# Fitting a minibinder to a thioredoxin domain-containing protein

How can a small helical protein cover greasy side chains while also satisfying the charged ones beside them? That is the problem posed by this site on a thioredoxin domain-containing protein from Burkholderiales, where leucines, an isoleucine and prolines lie among arginines and acidic residues. Every structure and binding outcome here comes from computational prediction, not measurement.

Target sequence: MMITRRHWIASLLLPAMPVPGKTPTFASNFEGAMLQDQEGRPFRLAALAGKSILYNFVYTGCSTVCPMQTRVLAEVQQGLAAKVRDQVHFVSVSLDPRNDSPMVLKAFALRMGADLAHWSFVTGRPSDIERVADQLRLFKATPEARRPDDHATSLWLADREGRLIQRYPGNPPDPARLVSELTQLQTLALPR

Starting binder, 64 residues: MSSLEQHEVLEFFADKVEEKIEKEGISLEEAAKQIYPEFKKYLPEMSLEEWLYYLKIANHKYYQ

In silico complex, binder last:
Amino acid sequence: MMITRRHWIASLLLPAMPVPGKTPTFASNFEGAMLQDQEGRPFRLAALAGKSILYNFVYTGCSTVCPMQTRVLAEVQQGLAAKVRDQVHFVSVSLDPRNDSPMVLKAFALRMGADLAHWSFVTGRPSDIERVADQLRLFKATPEARRPDDHATSLWLADREGRLIQRYPGNPPDPARLVSELTQLQTLALPR
Amino acid sequence: MSSLEQHEVLEFFADKVEEKIEKEGISLEEAAKQIYPEFKKYLPEMSLEEWLYYLKIANHKYYQ
């Protein structure tokens, strides 16, 4: 683990010194993307302002990892106290938009036990999804060799101001850790 | 800087803080204060208070 982190650190130090500015939001990775939710409605992350958001990336044609991950996240959702659940939203973004229509995503979500009042399953234009995947480095292969099941399984947590504050292992997720940390996040004071 | 790039800086320094706590047996707050001058070179807009917010999330075992 230390060798992996040190190599990551070396890659981080190659870019020029950052300029001062406001903390970017995780939602900025979706700027310009035309997205739809599982109801076929335009999806805008701005409508979730003020909520903590747990993101993952899904492919409904995946036989094992995506169904398992989504079922565990449904368990996390059910494990949250009602007050916490109202303050947290889950966003699952398809990496296979050509096959994951809103109807396909909705059927998948319901099979996995998702509560869609607090969870959006999102698809969009293939070019927009490819751009998001590139910005987040979700795939190691080039776009031409890319397969949907060749993506990072990390879970991404944004706070109520949209700041990316944590990444979690997603294969498998740790449901007890997720319930605990989503609950604790609601009690932390947001620095101004 | 992108949200991912910023978070990678936060992850790197969270690891350094954890190493310092383990090595020296000091508190999260003390370790952060000692490392903050180096950290600020990468994220100059982030105050120590803002950084402690992220560190408590990243190192929840030291959260009170």
């Amino acid at each position: 683990m230390m060798i992996t982190r040190r190599h990551w650190i070396a890659s981080l130090l190659l870019p020029a010194m950052p300029v001062p500015g406001k903390t970017p939001t995780f939602a900025s990775n979706f700027e310009g993307a035309m997205l739809q939710d599982q109801e076929g409605r335009p999806f805008r992350l701005a409508a979730l302002a003020g909520k903590s958001i747990l993101y993952n990336f899904v492919y409904t044609g995946c036989s094992t990892v995506c169904p398992m991950q989504t079922r565990v996240l449904a368990e996390v959702q059910q494990g949250l106290a009602a007050k916490v659940r109202d303050q947290v939203h889950f966003v699952s973004v398809s990496l296979d938009p050509r096959n994951d229509s809103p109807m396909v995503l909705k059927a998948f979500a319901l099979r996995m036990g998702a509560d869609l009042a607090h969870w959006s399953f999102v698809t969009g234009r293939p070019s927009d999804i490819e751009r998001v995947a590139d910005q987040l480095r979700l795939f190691k292969a080039t776009p031409e060799a890319r397969r949907p099941d060749d993506h990072a399984t990390s879970l991404w947590l944004a706070d109520r101001e949209g700041r990316l504050i944590q990444r979690y292992p997603g294969n498998p997720p740790d449901p007890a850790r997720l319930v605990s940390e989503l609950t604790q996040l609601q009690t932390l004071a947001l620095p101004r | 800087m992108s949200s991912l790039e910023q978070h990678e800086v936060l992850e790197f320094f969270a690891d350094k803080v954890e190493e310092k706590i383990e090595k020296e047996g000091i508190s999260l707050e003390e370790a952060a204060k000692q490392i903050y001058p180096e950290f600020k070179k990468y994220l100059p807009e982030m105050s120590l208070e803002e950084w402690l917010y992220y560190l408590k999330i990243a190192n929840h075992k030291y959260y009170q």

Each step makes one replacement in the running best, which is initially the starting binder.

## Helices 2 and 1

What does Y42F, in the binder's helix 2, mean for binding?

Result: Predicted binding is essentially unaltered. Tyr42 only grazes the target's Pro18, and phenylalanine makes no lasting contact. The hydroxyl seems to contribute little at this fringe, and the running best keeps Tyr42.

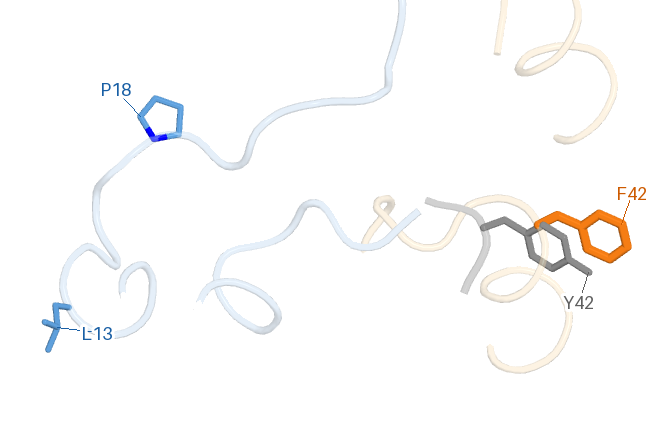
Y42F near the target's Leu13 and Pro18, with the old side chain gray, the new one orange and target residues blue. In every panel, a dashed line is a polar contact in that particular model; a bond that most other predictions lack is treated as absent in the text.

Is complex formation favored or disfavored by E8M, in helix 1?

Result: Strongly disfavored, by prediction. The binder's Glu8 forms a salt bridge, a pairing of opposite charges, with the target's Arg137. Neutral methionine cannot do this, which probably explains why the variant has no reliable bound position.

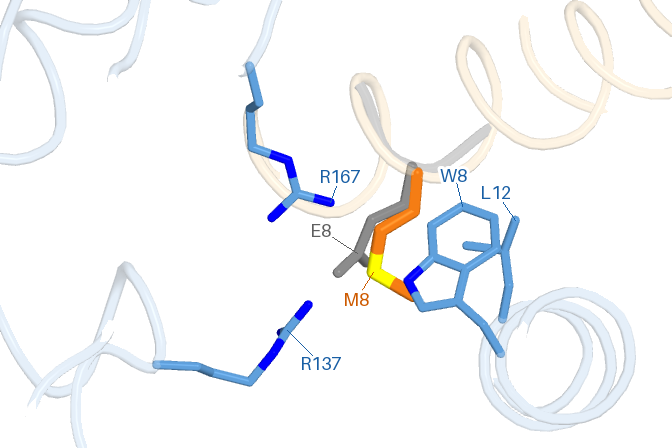
E8M laid onto the earlier pose, with the target's Trp8, Leu12, Arg137 and Arg167.

Suppose you need a binder at least as good as the running best. Does E8Y clear that bar?

Result: No, it is predicted to fall far short. Tyrosine can hydrogen-bond and stack against an arginine, but it offers the target's Arg137 no negative charge. The modelled placement is again uncertain.

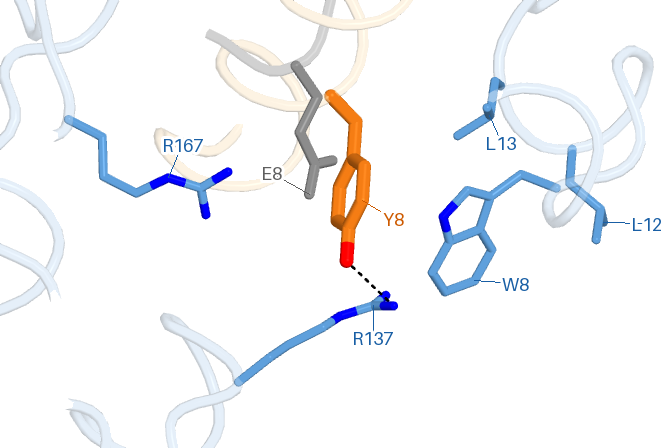
E8Y with the target's Trp8, Leu12, Leu13, Arg137 and Arg167.

Is L4N, near the start of helix 1, likely to harm binding?

Result: Yes, the predicted harm is large. The binder's Leu4 nestles against the target's Leu136, Arg137 and Trp156. Asparagine is similar in size but polar, so it presumably suits this largely greasy patch poorly, and no trustworthy complex emerges.

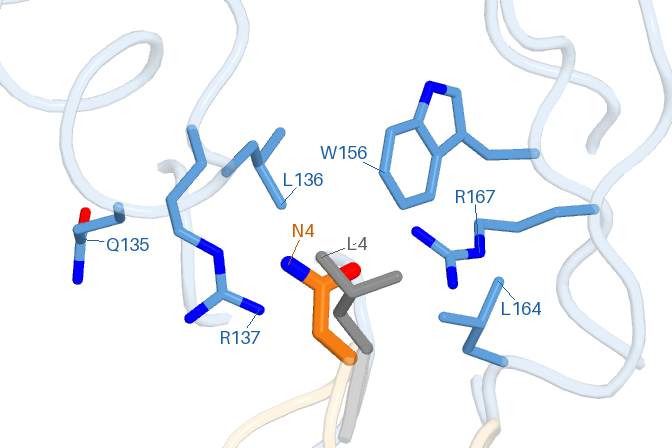
L4N among target residues including Leu136, Arg137 and Trp156.

Before H7N, also in helix 1, goes on an order sheet, would it hurt binding?

Result: Yes, predicted binding suffers badly. The binder's His7 lies along the target from Leu164 to Arg167 and hydrogen-bonds to the Leu164 backbone. Asparagine retains hydrogen-bonding groups but lacks the ring's broad face, a possible reason the variant cannot be placed with confidence.

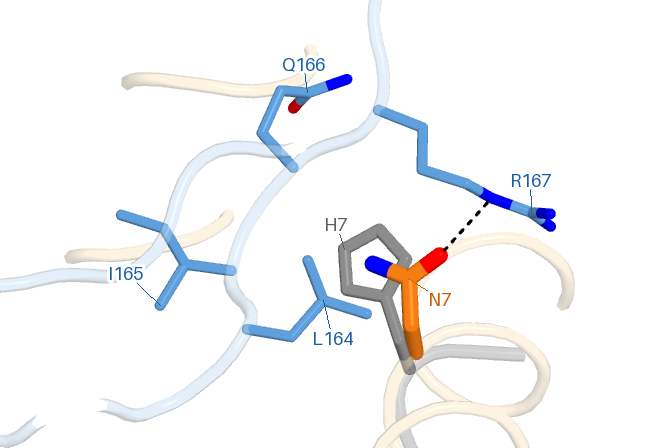
H7N beside the target's Leu164, Ile165, Gln166 and Arg167.

How does E8L affect binding?

Result: Predicted binding is greatly reduced, and the docking is unreliable. Leucine suits a helix but cannot replace the salt bridge to the target's Arg137. With flexible, aromatic and branched substitutes all faring alike, the missing charge is the likeliest common cause. The running best is still the starting binder.

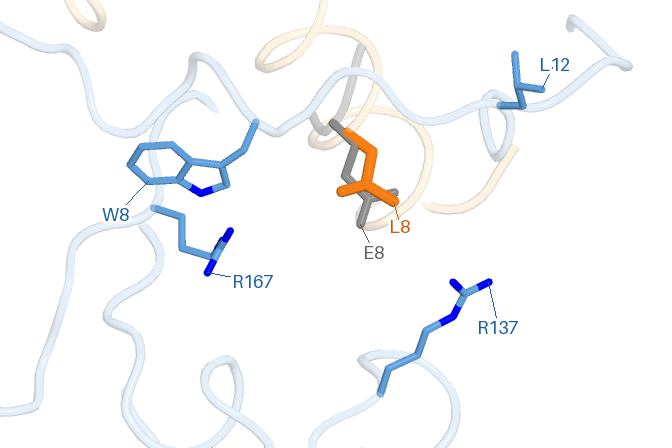
E8L with the target's Trp8, Leu12, Arg137 and Arg167.

## Helix 3 and the C-terminal loop

Does I57L, in helix 3, favor or disfavor the complex?

Result: It is predicted to disfavor it, though less severely than the preceding losses. The binder's Ile57 rests on the target's Ile165, Gln166 and Leu188, whereas the leucine variant has no dependable pose. These isomers are similarly hydrophobic, so the position of the branch probably matters. Ile57 stays.

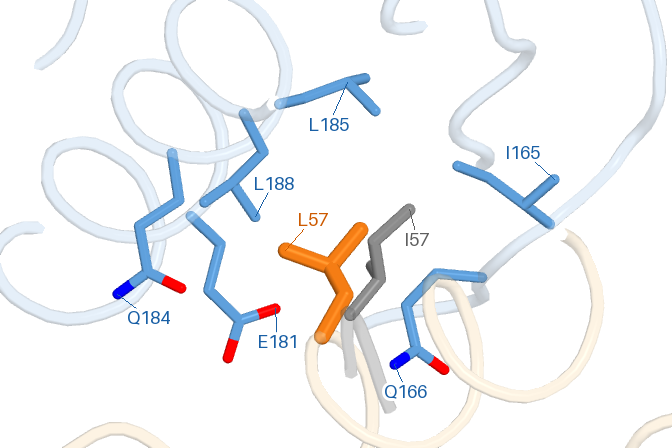
I57L among target residues including Ile165, Gln166 and Leu188.

Does Y54W, in the same helix, at least equal the running best?

Result: No, its predicted binding is far weaker. The binder's Tyr54 lies against the target's Arg163 and Ile165, where a flat ring can cover the nonpolar parts of both. Tryptophan's larger double ring may not fit, although the variant's placement is too uncertain to show this. Tyr54 is retained.

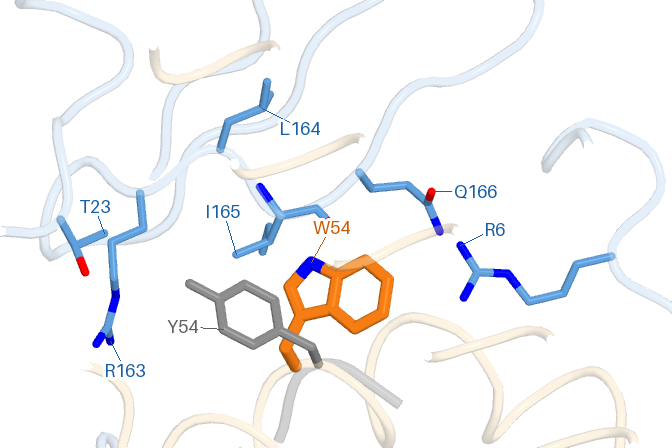
Y54W near target residues including Arg163 and Ile165.

Would you expect N59L, in the loop after helix 3, to be harmful?

Result: No, it is predicted to be beneficial. Neither asparagine nor leucine touches the target consistently, so contacts do not explain the gain. Leucine might steady the end of the binder's helix, but that is conjecture. N59L is carried forward in the new running best.

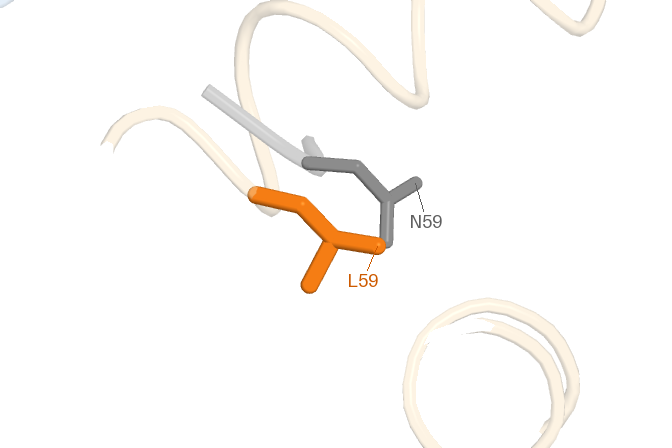
N59L, with no target residue close enough to be drawn.

## Helix 1 and the loop before helix 3

If you were ordering F12Y, in helix 1, should you worry about binding?

Result: No, it is essentially neutral in the prediction. Phe12 touched the target's Ile9 in the starting model, but it has no stable contact in the running best, and neither does tyrosine. The binder's Tyr53 loses touch with the target's Leu188 at no evident cost. Phe12 stays.

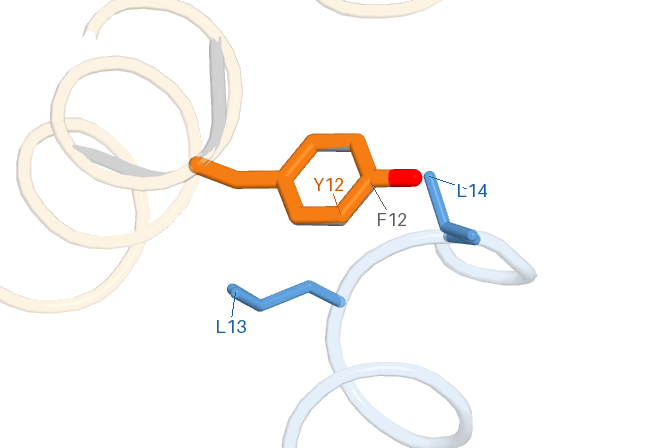
F12Y near the target's Leu13 and Leu14, with the old binder laid onto the new pose.

What is the binding consequence of E11W, in helix 1?

Result: A large predicted reduction. The binder's Glu11 forms a salt bridge with the target's Arg167. Tryptophan instead leans on the target's Arg5, Trp8, Ile9 and Gln166. Elsewhere, the binder's Glu18 pairs with Arg5, while its His7 slips off the target's Ile165. The new contacts apparently cannot make up for the original charge pair, so Glu11 is kept.

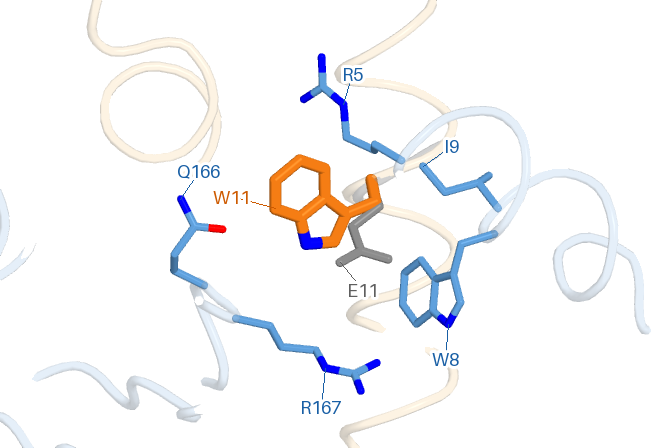
E11W with the target's Arg5, Trp8, Ile9, Gln166 and Arg167, the old binder laid onto the new pose.

Is the complex favored or disfavored by E45D, in the loop before helix 3?

Result: Neither, as predicted binding is about the same. The binder keeps its charge on a shorter side chain, and neither version holds a contact with the target here. Its Tyr53 again parts from the target's Leu188 without apparent penalty. Glu45 remains.

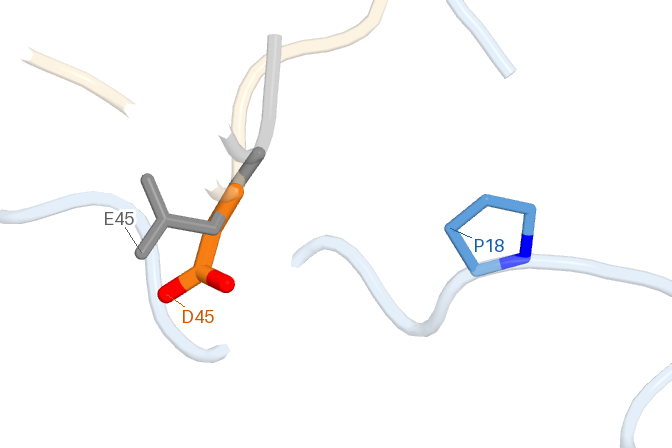
E45D near the target's Pro18.

Can L4F meet the standard of the running best?

Result: No, it is predicted to miss by a wide margin. Like the binder's Leu4, phenylalanine touches the target's Arg137 and Trp156, but it loses Leu136, and the binder's His7 loses the target's Ile165. Taken with L4N, this suggests that the patch needs leucine's shape as well as its greasiness.

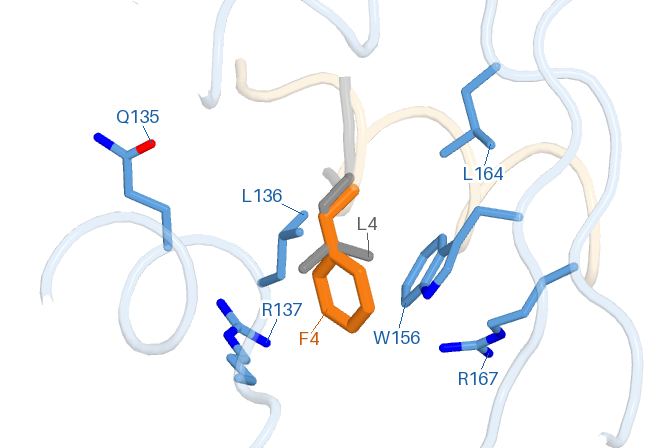
L4F among target residues including Leu136, Arg137 and Trp156.

Is Q6N, in helix 1, likely to damage binding?

Result: Yes, severely, according to the prediction. The binder's Gln6 rests against the target's Pro24. Asparagine carries the same amide on a shorter chain and is less comfortable in a helix. Either difference could explain why no convincing bound arrangement appears.

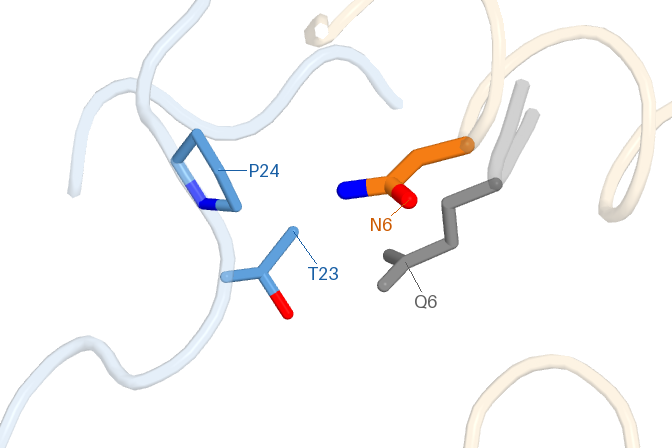
Q6N beside the target's Thr23 and Pro24.

Would ordering Q6L instead cost you any binding?

Result: Yes, the expected cost is large. Leucine keeps glutamine's contact with the target's Pro24 and adds Thr23, so the contacts alone do not explain the loss. Both substitutes are shorter than glutamine, which hints that a polar tip at full reach matters. The running best keeps Gln6.

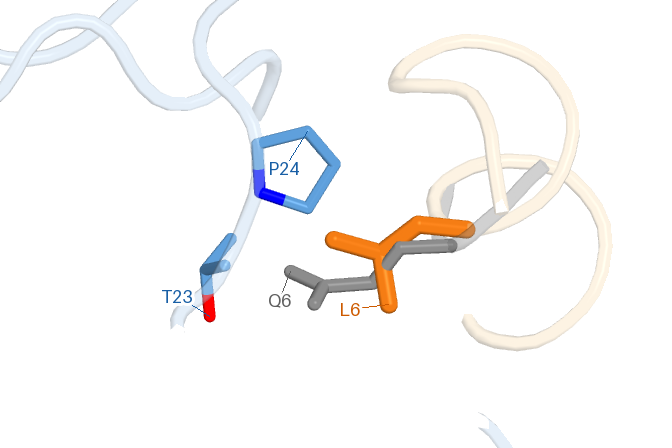
Q6L beside the target's Thr23 and Pro24, with the old binder laid onto the new pose.

How would you sum up the effect of H7F on binding?

Result: Roughly unaltered, by prediction. In the running best, the binder's His7 covers the target from Leu164 to Arg167, now hydrogen-bonding to the Arg167 backbone. Phenylalanine covers the same stretch without that bond. Set beside H7N, this suggests that the flat ring matters more than the hydrogen bond. With no gain, His7 stays.

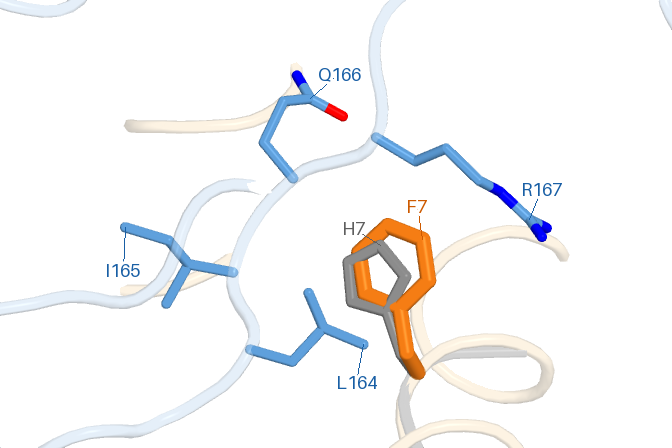
H7F along the target's Leu164 to Arg167, with the old binder laid onto the new pose.

## The end of helix 3 and its adjoining loop

Does A58M, in helix 3, work for or against complex formation?

Result: The complex is predicted to be strongly favored. The binder's Ala58 just brushes the target's Gln166, and methionine only brushes Ile165 and Gln166. Nearby, however, the binder's Tyr53 gains contact with the target's Arg163, and its Ile57 with the target's Gln184. The long, flexible side chain may therefore act indirectly, helping helix 3 settle. A58M joins N59L in the running best.

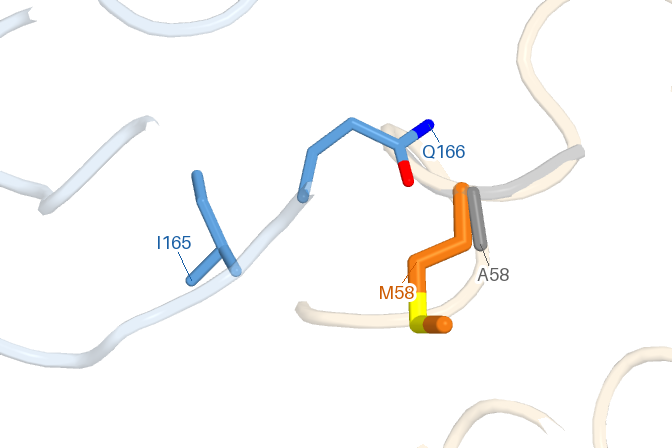
A58M near the target's Ile165 and Gln166, with the old binder laid onto the new pose.

Is H60S, in the loop after helix 3, at least as good as the running best?

Result: Yes, it is predicted to surpass it. The binder's His60 hydrogen-bonds to the target's Ser180 and Gln184 and touches Glu181 and Gln184. Serine contacts only Glu181, and hydrogen-bonds to it. A small hydroxyl is a good partner for a carboxylate and may fit more easily than a ring. The binder's His7 loses the target's Ile165 here too, so that loss probably does not account for the setbacks with E11W and L4F. H60S is carried forward.

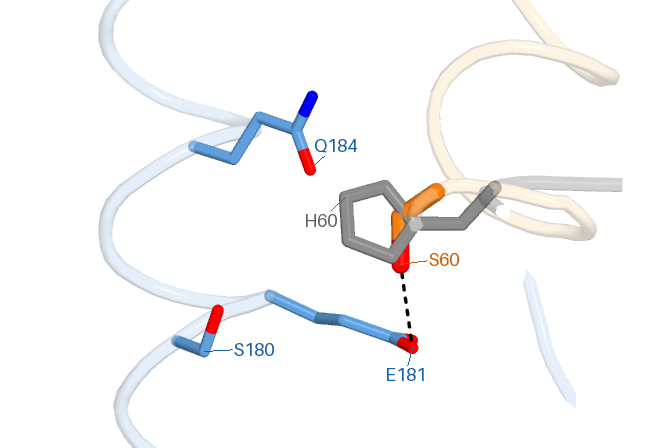
H60S beside the target's Ser180, Glu181 and Gln184.

## The whole interface

The overall best design combines A58M, N59L and H60S. Its interface is modelled with confidence, and its predicted binding is far better than that of the starting binder.

Final sequence: MSSLEQHEVLEFFADKVEEKIEKEGISLEEAAKQIYPEFKKYLPEMSLEEWLYYLKIMLSKYYQ

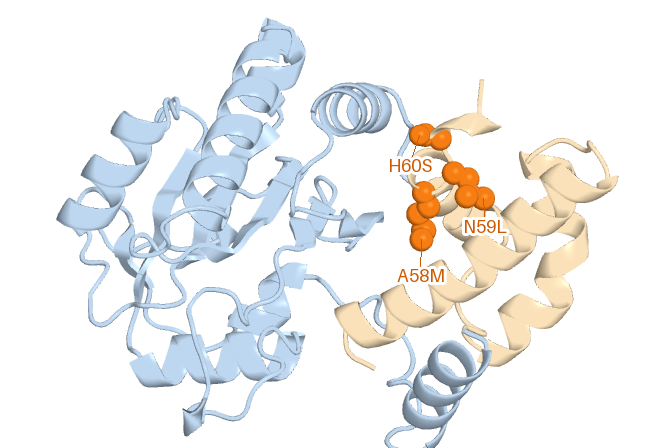
The final complex, with the target pale blue, the binder pale orange and side chains that differ from the start shown as orange spheres.

So what does this target want? On the binder's helix 1, the predictions favor glutamates at positions 8 and 11, opposite the target's Arg137 and Arg167. They also favor leucine at 4 against the target's Leu136 and Trp156, glutamine at 6 against its Pro24, and a flat ring at 7 along its Leu164 to Gln166.

On helix 3, they favor tyrosine at 54 over the target's Arg163 and Ile165, and isoleucine at 57 between its Ile165 and Leu188. The binder's Tyr53 also packs broadly and hydrogen-bonds to the target's Asp159, while the binder's Glu49 and Glu50 pair with the target's Arg192 and Arg163, though these positions were never varied. Methionine at 58 and leucine at 59 are preferred despite little or no direct contact, as is a small hydroxyl at 60 facing the target's Glu181.

The predictions argue against removing the charge at 8 or 11, shortening 6 or 7, making 4 polar, enlarging 4 or 54, and moving the branch at 57. Conservative changes at 12, 42 and 45 make little difference. Throughout, they favor matched charge and shape over simply adding bulk or contacts.